# Editing a minibinder against FabG, step by step

A lysine on a surface helix of the bacterial 3-oxoacyl-ACP reductase FabG offered a binder both a charged tip to pair with and a hydrocarbon stem to lean on. A 66-residue minibinder was modelled with its strands laid across this helix and the neighbouring surface.

Target sequence: MRLEHQVALVTGGGRGIGRSIALALAGEGARVVVNYRTSAQPAEETVKEIIALGSSALAVAGDISQPADVERLVQSTLEHFGRLDILVNNAGVYSGKKLSDLSEETWQQVIDLNLKGVYLMCRAAARAMLEQRSGVIINISSGGGLGPDPGYQPSAAYAASKAGVVMLTKVLARELGPHIRVNCSARGHADAKPDRPFSPASRERISKLAPLGRVGTPEDIADVAVFLASDASRYMTGQTLSVDGGIIMLP

Starting binder: MPKYDEMKVENFEFKGKEYAIVALRNKKGEAGYHHALKKPPKPDAKVTATVTKEDGKIKLKNLKIE

Predicted complex (target, then binder):
């Protein structure tokens, strides 16, 4: 197994893409801490599914925008599994508000979770990883953070937060090498909400925009996270991969 | 050794197949370190085991489910 003996911490790992990442890492032999903020049941279901795959897991509540919760989350990982090898920063919130409707409260909520939370998690995880002289950080960004294009119109808060994650990835990769690799997966439209699947019209539109001719799945994103966590990407740090079927192409 | 306060059997379904696990829960009720069982035991089955750490992995030895 590609990730045998490794310990991963996945923020927002109880649902959607975070769940698929947690399951994919576990399927490669990783032991996984599944973070959630309020919804314990989906996180515990993810933990049970990891056990069914033959690995170990722990569900830990925490709001990654709160420094004390972040410290507790990393400490719980170390106490339970003895190390932290892979951090996946996946927790986030979307906003589609136009500028005129984008309150300071909504702006702050988005920035606190999508950007400050990533910074706090990276800082706490890096302490443990530097002591181990080994670690991998994978930040989940979005096409909305890569720039405006015809297929993607998030709010200013969301776009700014996800663009900030891309730059944070570069800065931390330079600072934390050679011991820690830091990369970013900027995901596209993935059909990750079973209770809110894309409409047939939306699926058609996305399929026509994407050169690969289809809507993405959570597994498409999760498999790239496994690659970025694994030794196959050992010479990559500071990079952002656009995982969207070819809709956005980076220079 | 990981810290836990309770060890129980919990049943669930995944991809159309039934599983039973031994859940290790901390004082906050947060679960970790499960052992998947091939056959679900009777409801309210009691579990005893020695929790050990081998090659960095948590293992349940002398597992008995009554």
């Amino acid at each position: 197994m590609r990730l045998e003996h490794q310990v991963a911490l996945v923020t927002g790992g109880g649902r959607g893409i975070g769940r698929s990442i947690a399951l994919a890492l576990a399927g490669e032999g990783a032991r996984v801490v599944v973070n959630y903020r309020t919804s314990a049941q989906p996180a515990e279901e993810t933990v049970k599914e990891i056990i069914a795959l033959g690995s170990s897991a722990l569900a830990v509540a925490g709001d990654i925008s709160q420094p004390a919760d972040v410290e507790r989350l990393v400490q719980s990982t170390l106490e339970h599994f003895g190390r932290l090898d892979i951090l996946v920063n996946n927790a986030g919130v979307y906003s589609g508000k136009k500028l005129s409707d984008l309150s300071e409260e909504t702006w702050q909520q988005v920035i606190d979770l999508n950007l400050k939370g990533v910074y706090l998690m990276c800082r706490a995880a890096a302490r443990a990883m530097l002591e181990q002289r080994s670690g991998v950080i994978i930040n989940i960004s979005s096409g909305g953070g890569l720039g405006p294009d015809p297929g993607y119109q998030p709010s200013a808060a969301y776009a700014a937060s996800k663009a900030g994650v891309v730059m944070l990835t570069k800065v931390l990769a330079r600072e934390l090498g050679p011991h820690i690799r830091v990369n970013c997966s900027a995901r596209g439209h993935a059909d990750a909400k079973p209770d809110r699947p894309f409409s047939p019209a939306s699926r058609e539109r996305i399929s026509k925009l994407a050169p690969l001719g289809r809507v993405g799945t959570p597994e498409d994103i999760a498999d790239v996270a496994v690659f970025l966590a694994s030794d196959a990407s050992r010479y990559m740090t500071g990079q952002t991969l656009s995982v969207d079927g070819g809709i956005i192409m980076l220079p | 050794m990981p810290k836990y306060d309770e060890m129980k059997v919990e049943n669930f379904e995944f991809k159309g197949k039934e599983y039973a696990i031994v859940a290790l829960r901390n004082k906050k009720g947060e679960a970790g370190y499960h052992h998947a069982l091939k056959k679900p035991p009777k409801p309210d089955a009691k579990v005893t085991a020695t929790v050990t750490k081998e090659d960095g992995k948590i293992k349940l030895k002398n597992l008995k489910i009554e």

All structures here were predicted, and every verdict on binding was computed from them rather than measured.

At the start, binder Glu10 paired with that lysine, target Lys48, while binder Phe12 and Ile21 rested against it. Binder Arg25 formed a salt bridge with target Glu44. Each step edited the best design so far, called the incumbent, and was compared with it.

## Step 1: Phe12Ile

Binder Phe12, on the first strand, lay against target Lys48 and Ala52. Introducing Phe12Ile brought a decline in predicted binding, and the starting design stayed. The variant could not be placed reliably, so no contacts explained the loss. Isoleucine is also hydrophobic, which suggested that the ring's size or flatness mattered.

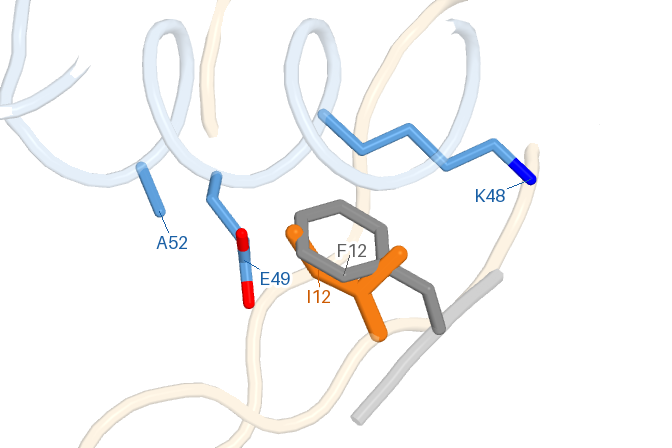
Phe12Ile, with the old side chain in gray, the new one in orange, and target Lys48, Glu49 and Ala52 in blue. Here and below, any dashes link polar atoms that lie close in one sampled model; the text goes by what most predictions agree on, which may be fewer bonds.

## Step 2: Glu10Gln + Tyr33Ser

These edits neutralized binder Glu10, the partner of target Lys48, and shortened third-strand Tyr33, which touched target His80. Benchmarked against the incumbent, the variant ranked lower for predicted binding and was dropped. Its position on the target was uncertain. Losing the charge, the ring or both could have been responsible.

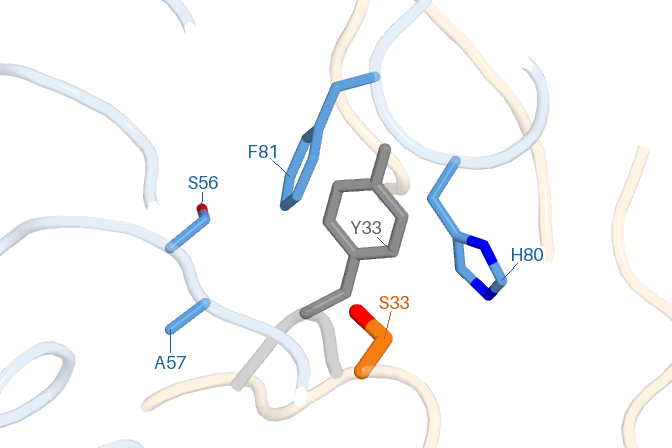
Tyr33Ser beside target Ser56, Ala57, His80 and Phe81.

## Step 3: Phe12Met

A flexible, sulfur-containing chain replaced the binder ring that lay on target Lys48 and Ala52. Taken alone, Phe12Met was predicted to bind less tightly than the incumbent and was set aside. No dependable bound arrangement emerged. Methionine can mould itself to a surface, but it probably made a poor substitute for a broad, rigid face.

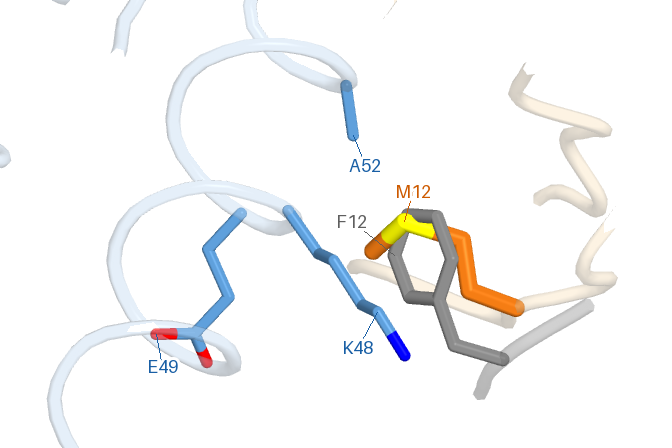
Phe12Met with target Lys48, Glu49 and Ala52.

## Step 4: Gly32Ile

Binder Gly32, on the third strand, only grazed target Leu58 and His80. After Gly32Ile, the binder was predicted to hold the target more tightly, and this variant became the incumbent.

Ile32 grazed the same residues just as lightly, so contacts did not explain the gain. Glycine leaves a backbone flexible, whereas beta-branched residues such as isoleucine favor strands. The edit may therefore have steadied the binder's own sheet.

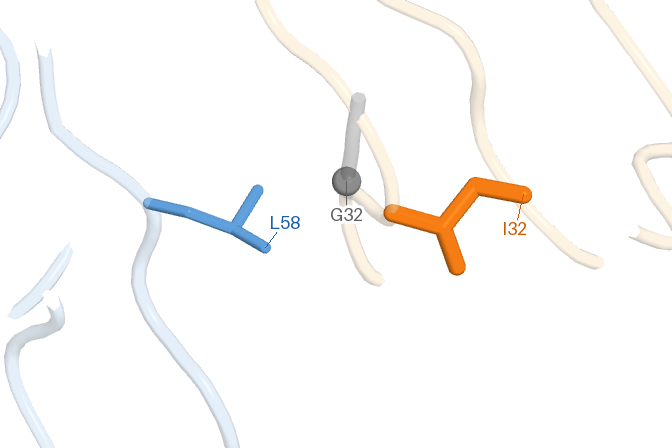
Gly32Ile near target Leu58, with the old binder laid onto the new pose.

## Step 5: Phe14Val + His34Gln

Binder Phe14, on the first strand, touched target Glu49 and Ala52. Binder His34, on the third, leaned on target Ile51 and hydrogen-bonded to the backbone of Ala57. Adding Phe14Val + His34Gln was expected to make binding tighter, and both edits were carried forward.

Val14 sat against target Lys48 and Ala52. Gln34 kept the bond to target Ala57, met Leu58 and made a backbone hydrogen bond to His80. A compact valine may have suited the helix surface, or glutamine the adjacent strand, but neither edit could be credited alone.

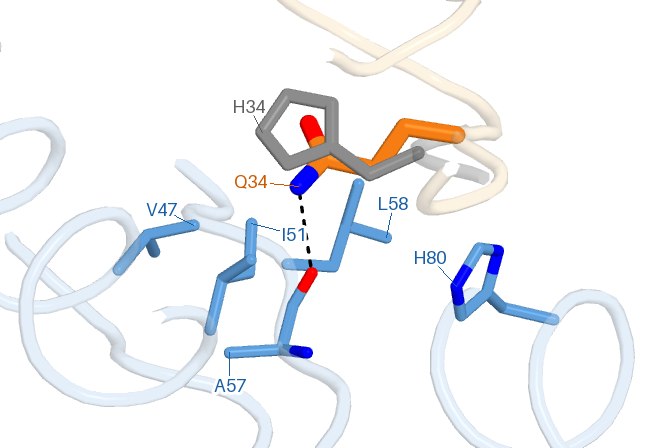
His34Gln among target Val47, Ile51, Ala57, Leu58 and His80.

## Step 6: Ala31Tyr

Binder Ala31, on the third strand, lay just within reach of target Leu58 and Ala59. Introducing Ala31Tyr produced a decline in computed binding, so alanine stayed. The tyrosine pressed against target Glu44 and Leu58, while binder Gln34 lost its contact with Leu58. The added bulk may have disturbed the fit of its neighbours.

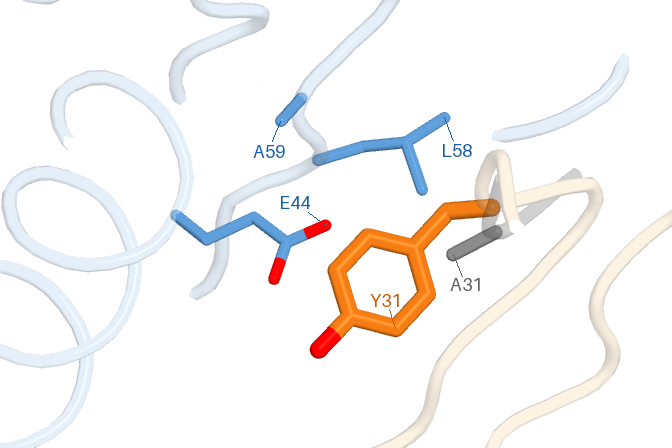
Ala31Tyr beside target Glu44, Leu58 and Ala59.

## Step 7: Phe12His + Lys57Met

In the incumbent, binder Phe12 now rested on target Lys48 and Ile51, and binder Lys57, on the fifth strand, on target Phe81 and Gly82. Set against that design, Phe12His + Lys57Met ranked far lower for predicted binding and was discarded.

The modelled placement was too uncertain to interpret. A smaller, more polar ring at position 12 was a plausible cause, although the lysine edit could also have contributed.

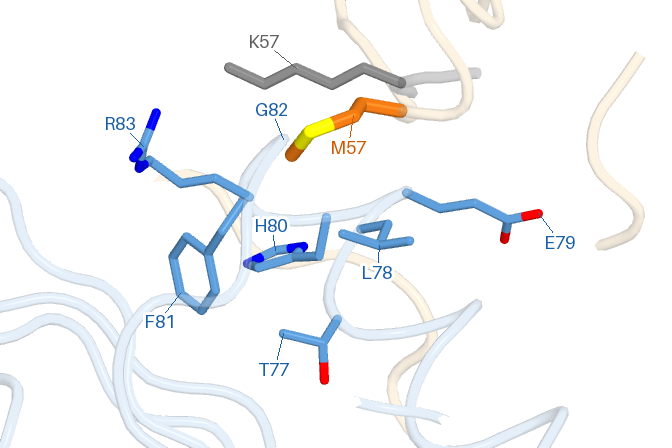
Lys57Met near target His80, Phe81 and Gly82, with the variant laid onto the earlier design's pose.

## Step 8: Phe12Asn

This edit put a short amide in place of the binder ring covering target Lys48 and Ile51. On its own, Phe12Asn was predicted to bind far less tightly than the incumbent, which stood.

Asn12 still touched target Lys48 but no longer Ile51. Binder Val14 gained contact with target Glu49, and binder Lys17 and Tyr19 hydrogen-bonded to the target backbone at Ala52 and Lys48, respectively. These additions apparently could not repay the loss of hydrophobic cover.

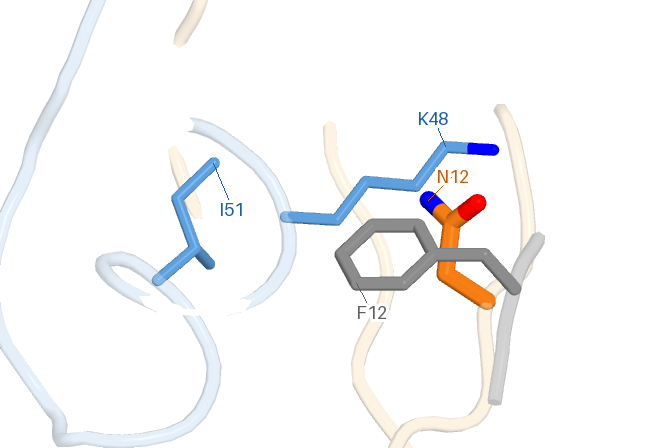
Phe12Asn with target Lys48 and Ile51.

## Step 9: Phe12Asp

Here the same binder ring, lying on target Lys48 and Ile51, gave way to a negative charge. After Phe12Asp, the modelled hold on the target was far looser than the incumbent's, and the edit was rejected.

Asp12 touched target Lys48 and formed a salt bridge with it, and binder Tyr19 gained contact with target Lys48 and Ile51. However, position 12 lost Ile51, and binder Arg25 lost its bridge to target Glu44. Charged groups must shed water to pair, so the new bridge was probably worth less than the ring's packing.

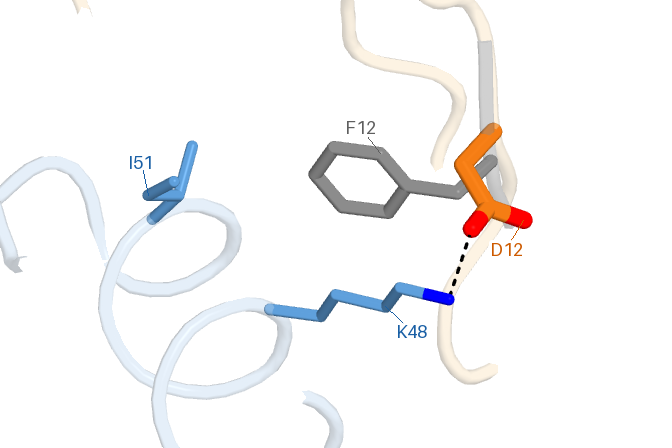
Phe12Asp with target Lys48 and Ile51.

## Step 10: Phe12Trp + Lys57Gln

The binder ring on target Lys48 and Ile51 was enlarged, and the binder lysine on target Phe81 and Gly82 became a neutral amide. Adding Phe12Trp + Lys57Gln was expected to make binding much weaker, so neither edit was kept.

Trp12 retained its predecessor's partners, and Gln57 touched target Phe81 and hydrogen-bonded to Arg31. Yet the binder shifted. Despite some new packing on the helix, its Arg25, Tyr33 and Gln34 lost their respective links to target Glu44, His80 and Ala57, and its Lys15 approached the like-charged target Arg19. Tryptophan may have been too large, though its effect was not isolated.

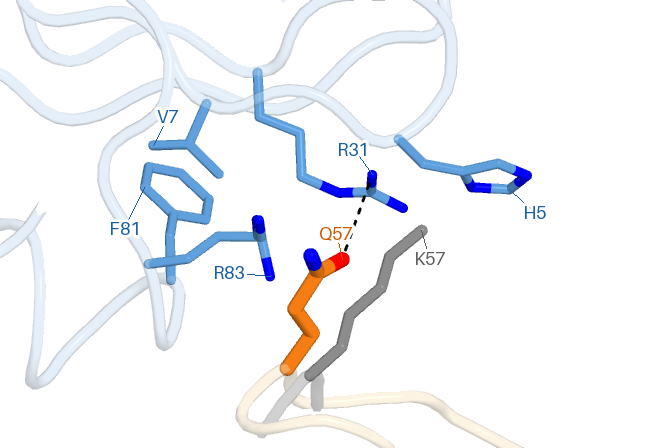
Lys57Gln near target Arg31, Phe81 and Arg83, with the old binder laid onto the new pose.

## Step 11: Tyr19Val

Binder Tyr19, on the second strand, lay against target Ala52. Introducing Tyr19Val gave a decline in predicted binding, leaving the incumbent in place.

Val19 touched target Ile51 and Ala52, binder Val14 reached target Glu49, and binder Lys17 engaged target Ala52. The bridge from binder Arg25 to target Glu44 disappeared, however. The larger tyrosine may have helped seat the sheet along the helix.

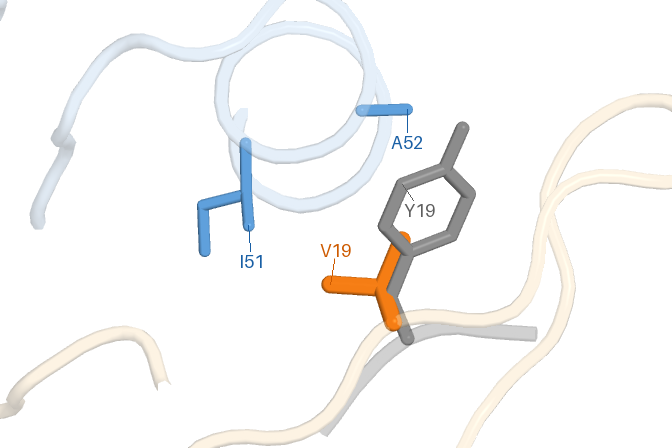
Tyr19Val beside target Ile51 and Ala52.

## Step 12: Tyr19Arg + Ala31Met

Long, flexible side chains replaced binder Tyr19, which touched target Ala52, and binder Ala31, which skimmed target Leu58 and Ala59. Benchmarked against the incumbent, the pair ranked lower for computed binding and was dropped.

Arg19 hydrogen-bonded to the backbone of target Ala52, and Met31 settled on target Leu58. Binder Gln34 lost its links to target Leu58 and His80 while gaining packing on Ala57, and binder Lys57 reached target His80. This echoed the possible crowding in step 6, but removing the tyrosine could equally have been to blame.

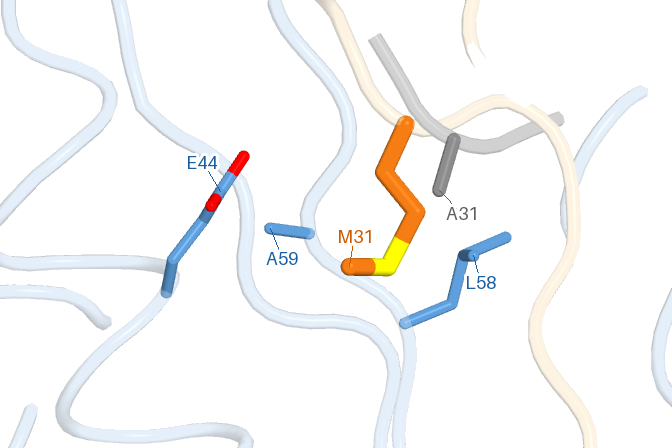
Ala31Met beside target Glu44, Leu58 and Ala59.

## Step 13: Gln34Met

Binder Gln34 touched target Leu58 and made hydrogen bonds with Ala57 and His80. Taken alone, Gln34Met was predicted to bind about as tightly as the incumbent, so glutamine stayed. Met34 gave up those contacts and lay against target Val47. Hydrophobic packing seemed to offset the lost bonds, suggesting that this position could work in more than one way.

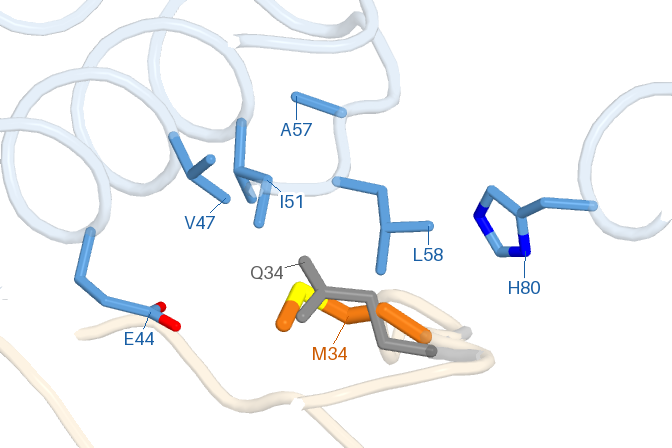
Gln34Met among target Val47, Ile51, Ala57, Leu58 and His80.

## Step 14: Tyr19Asp

The binder ring resting on target Ala52 was exchanged for a short carboxylate. After Tyr19Asp, the binder was predicted to hold on far more loosely than the incumbent, and the edit was discarded. The binder moved, and Asp19 found no stable partner. An alanine methyl group offers a charge nothing to pair with, which probably made aspartate a poor match.

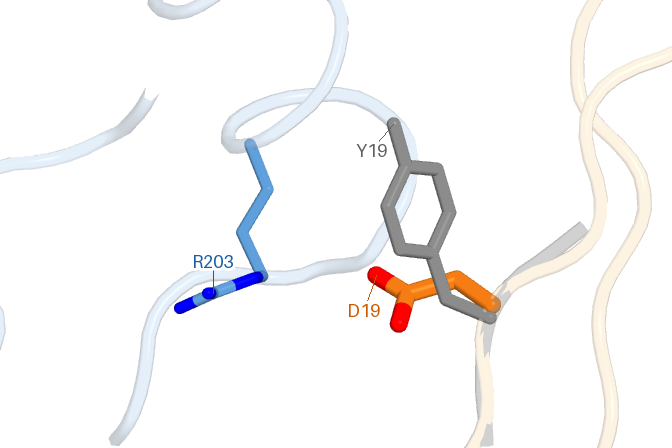
Tyr19Asp and target Arg203, with the old binder laid onto the new pose.

## Step 15: Ala36Pro

Binder Ala36, on the third strand, made only glancing contact with target Ile51. Adding Ala36Pro was expected to make binding tighter, and the variant became the incumbent.

Pro36 nestled against target Ile51 and Ser56. Binder Tyr19 also gained contact with target Ile51, and binder Lys57 with target His80. Proline often disrupts strands, but here its ring may have filled a gap while restraining the backbone in a suitable shape.

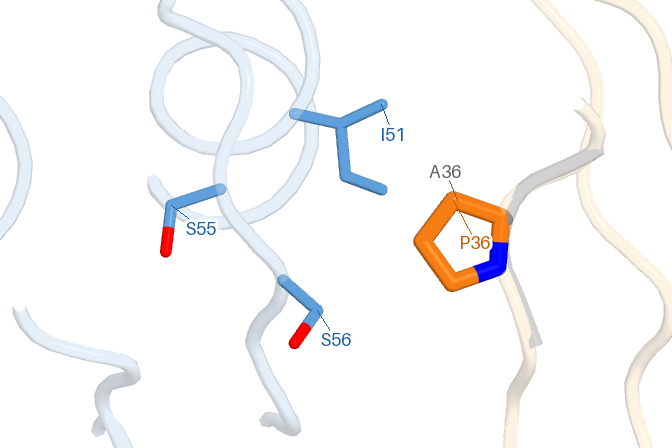
Ala36Pro beside target Ile51, Ser55 and Ser56.

## The resulting design and what the target favored

The best design overall carried Phe14Val + Gly32Ile + His34Gln + Ala36Pro. It ranked far above the start for predicted binding, and its interface was modelled with confidence.

Final binder: MPKYDEMKVENFEVKGKEYAIVALRNKKGEAIYQHPLKKPPKPDAKVTATVTKEDGKIKLKNLKIE

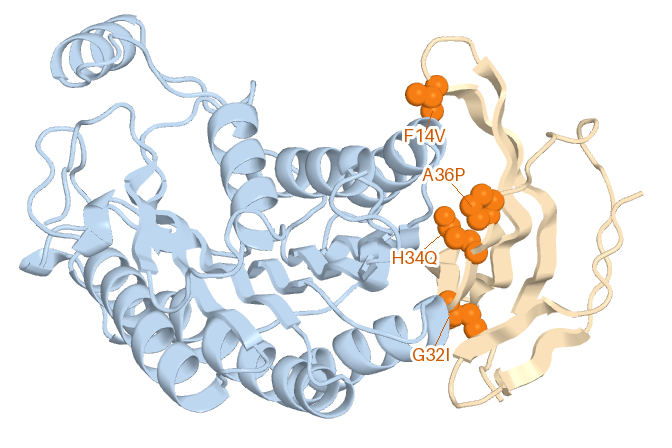
The final complex, with the target in pale blue, the binder in pale orange and the side chains that differ from the start as orange spheres.

The predictions favored hydrophobic cover over target Lys48, Ile51 and Ala52. Binder Phe12 and Tyr19 supplied it, and every variant that replaced either ring ranked lower. Binder Val14 and Pro36 added compact packing nearby. On the third strand, the predictions preferred a small residue at 31 and isoleucine over glycine at 32, while accepting glutamine or methionine at 34.

Around this patch, binder Arg25 paired with target Glu44, and binder Tyr33 rested on target His80. Binder Lys57 lay along target His80, Phe81 and Gly82, despite the like charge of nearby Arg31. Target Glu79 formed a salt bridge with binder Lys53 and a backbone hydrogen bond with binder Ile58. None of these binder positions was edited alone, so their individual needs remained uncertain.

The edits to avoid, according to the predictions, were bulk at 31 and loss of the rings at 12 and 19, above all to short polar or acidic side chains, even when the replacement offered a new salt bridge.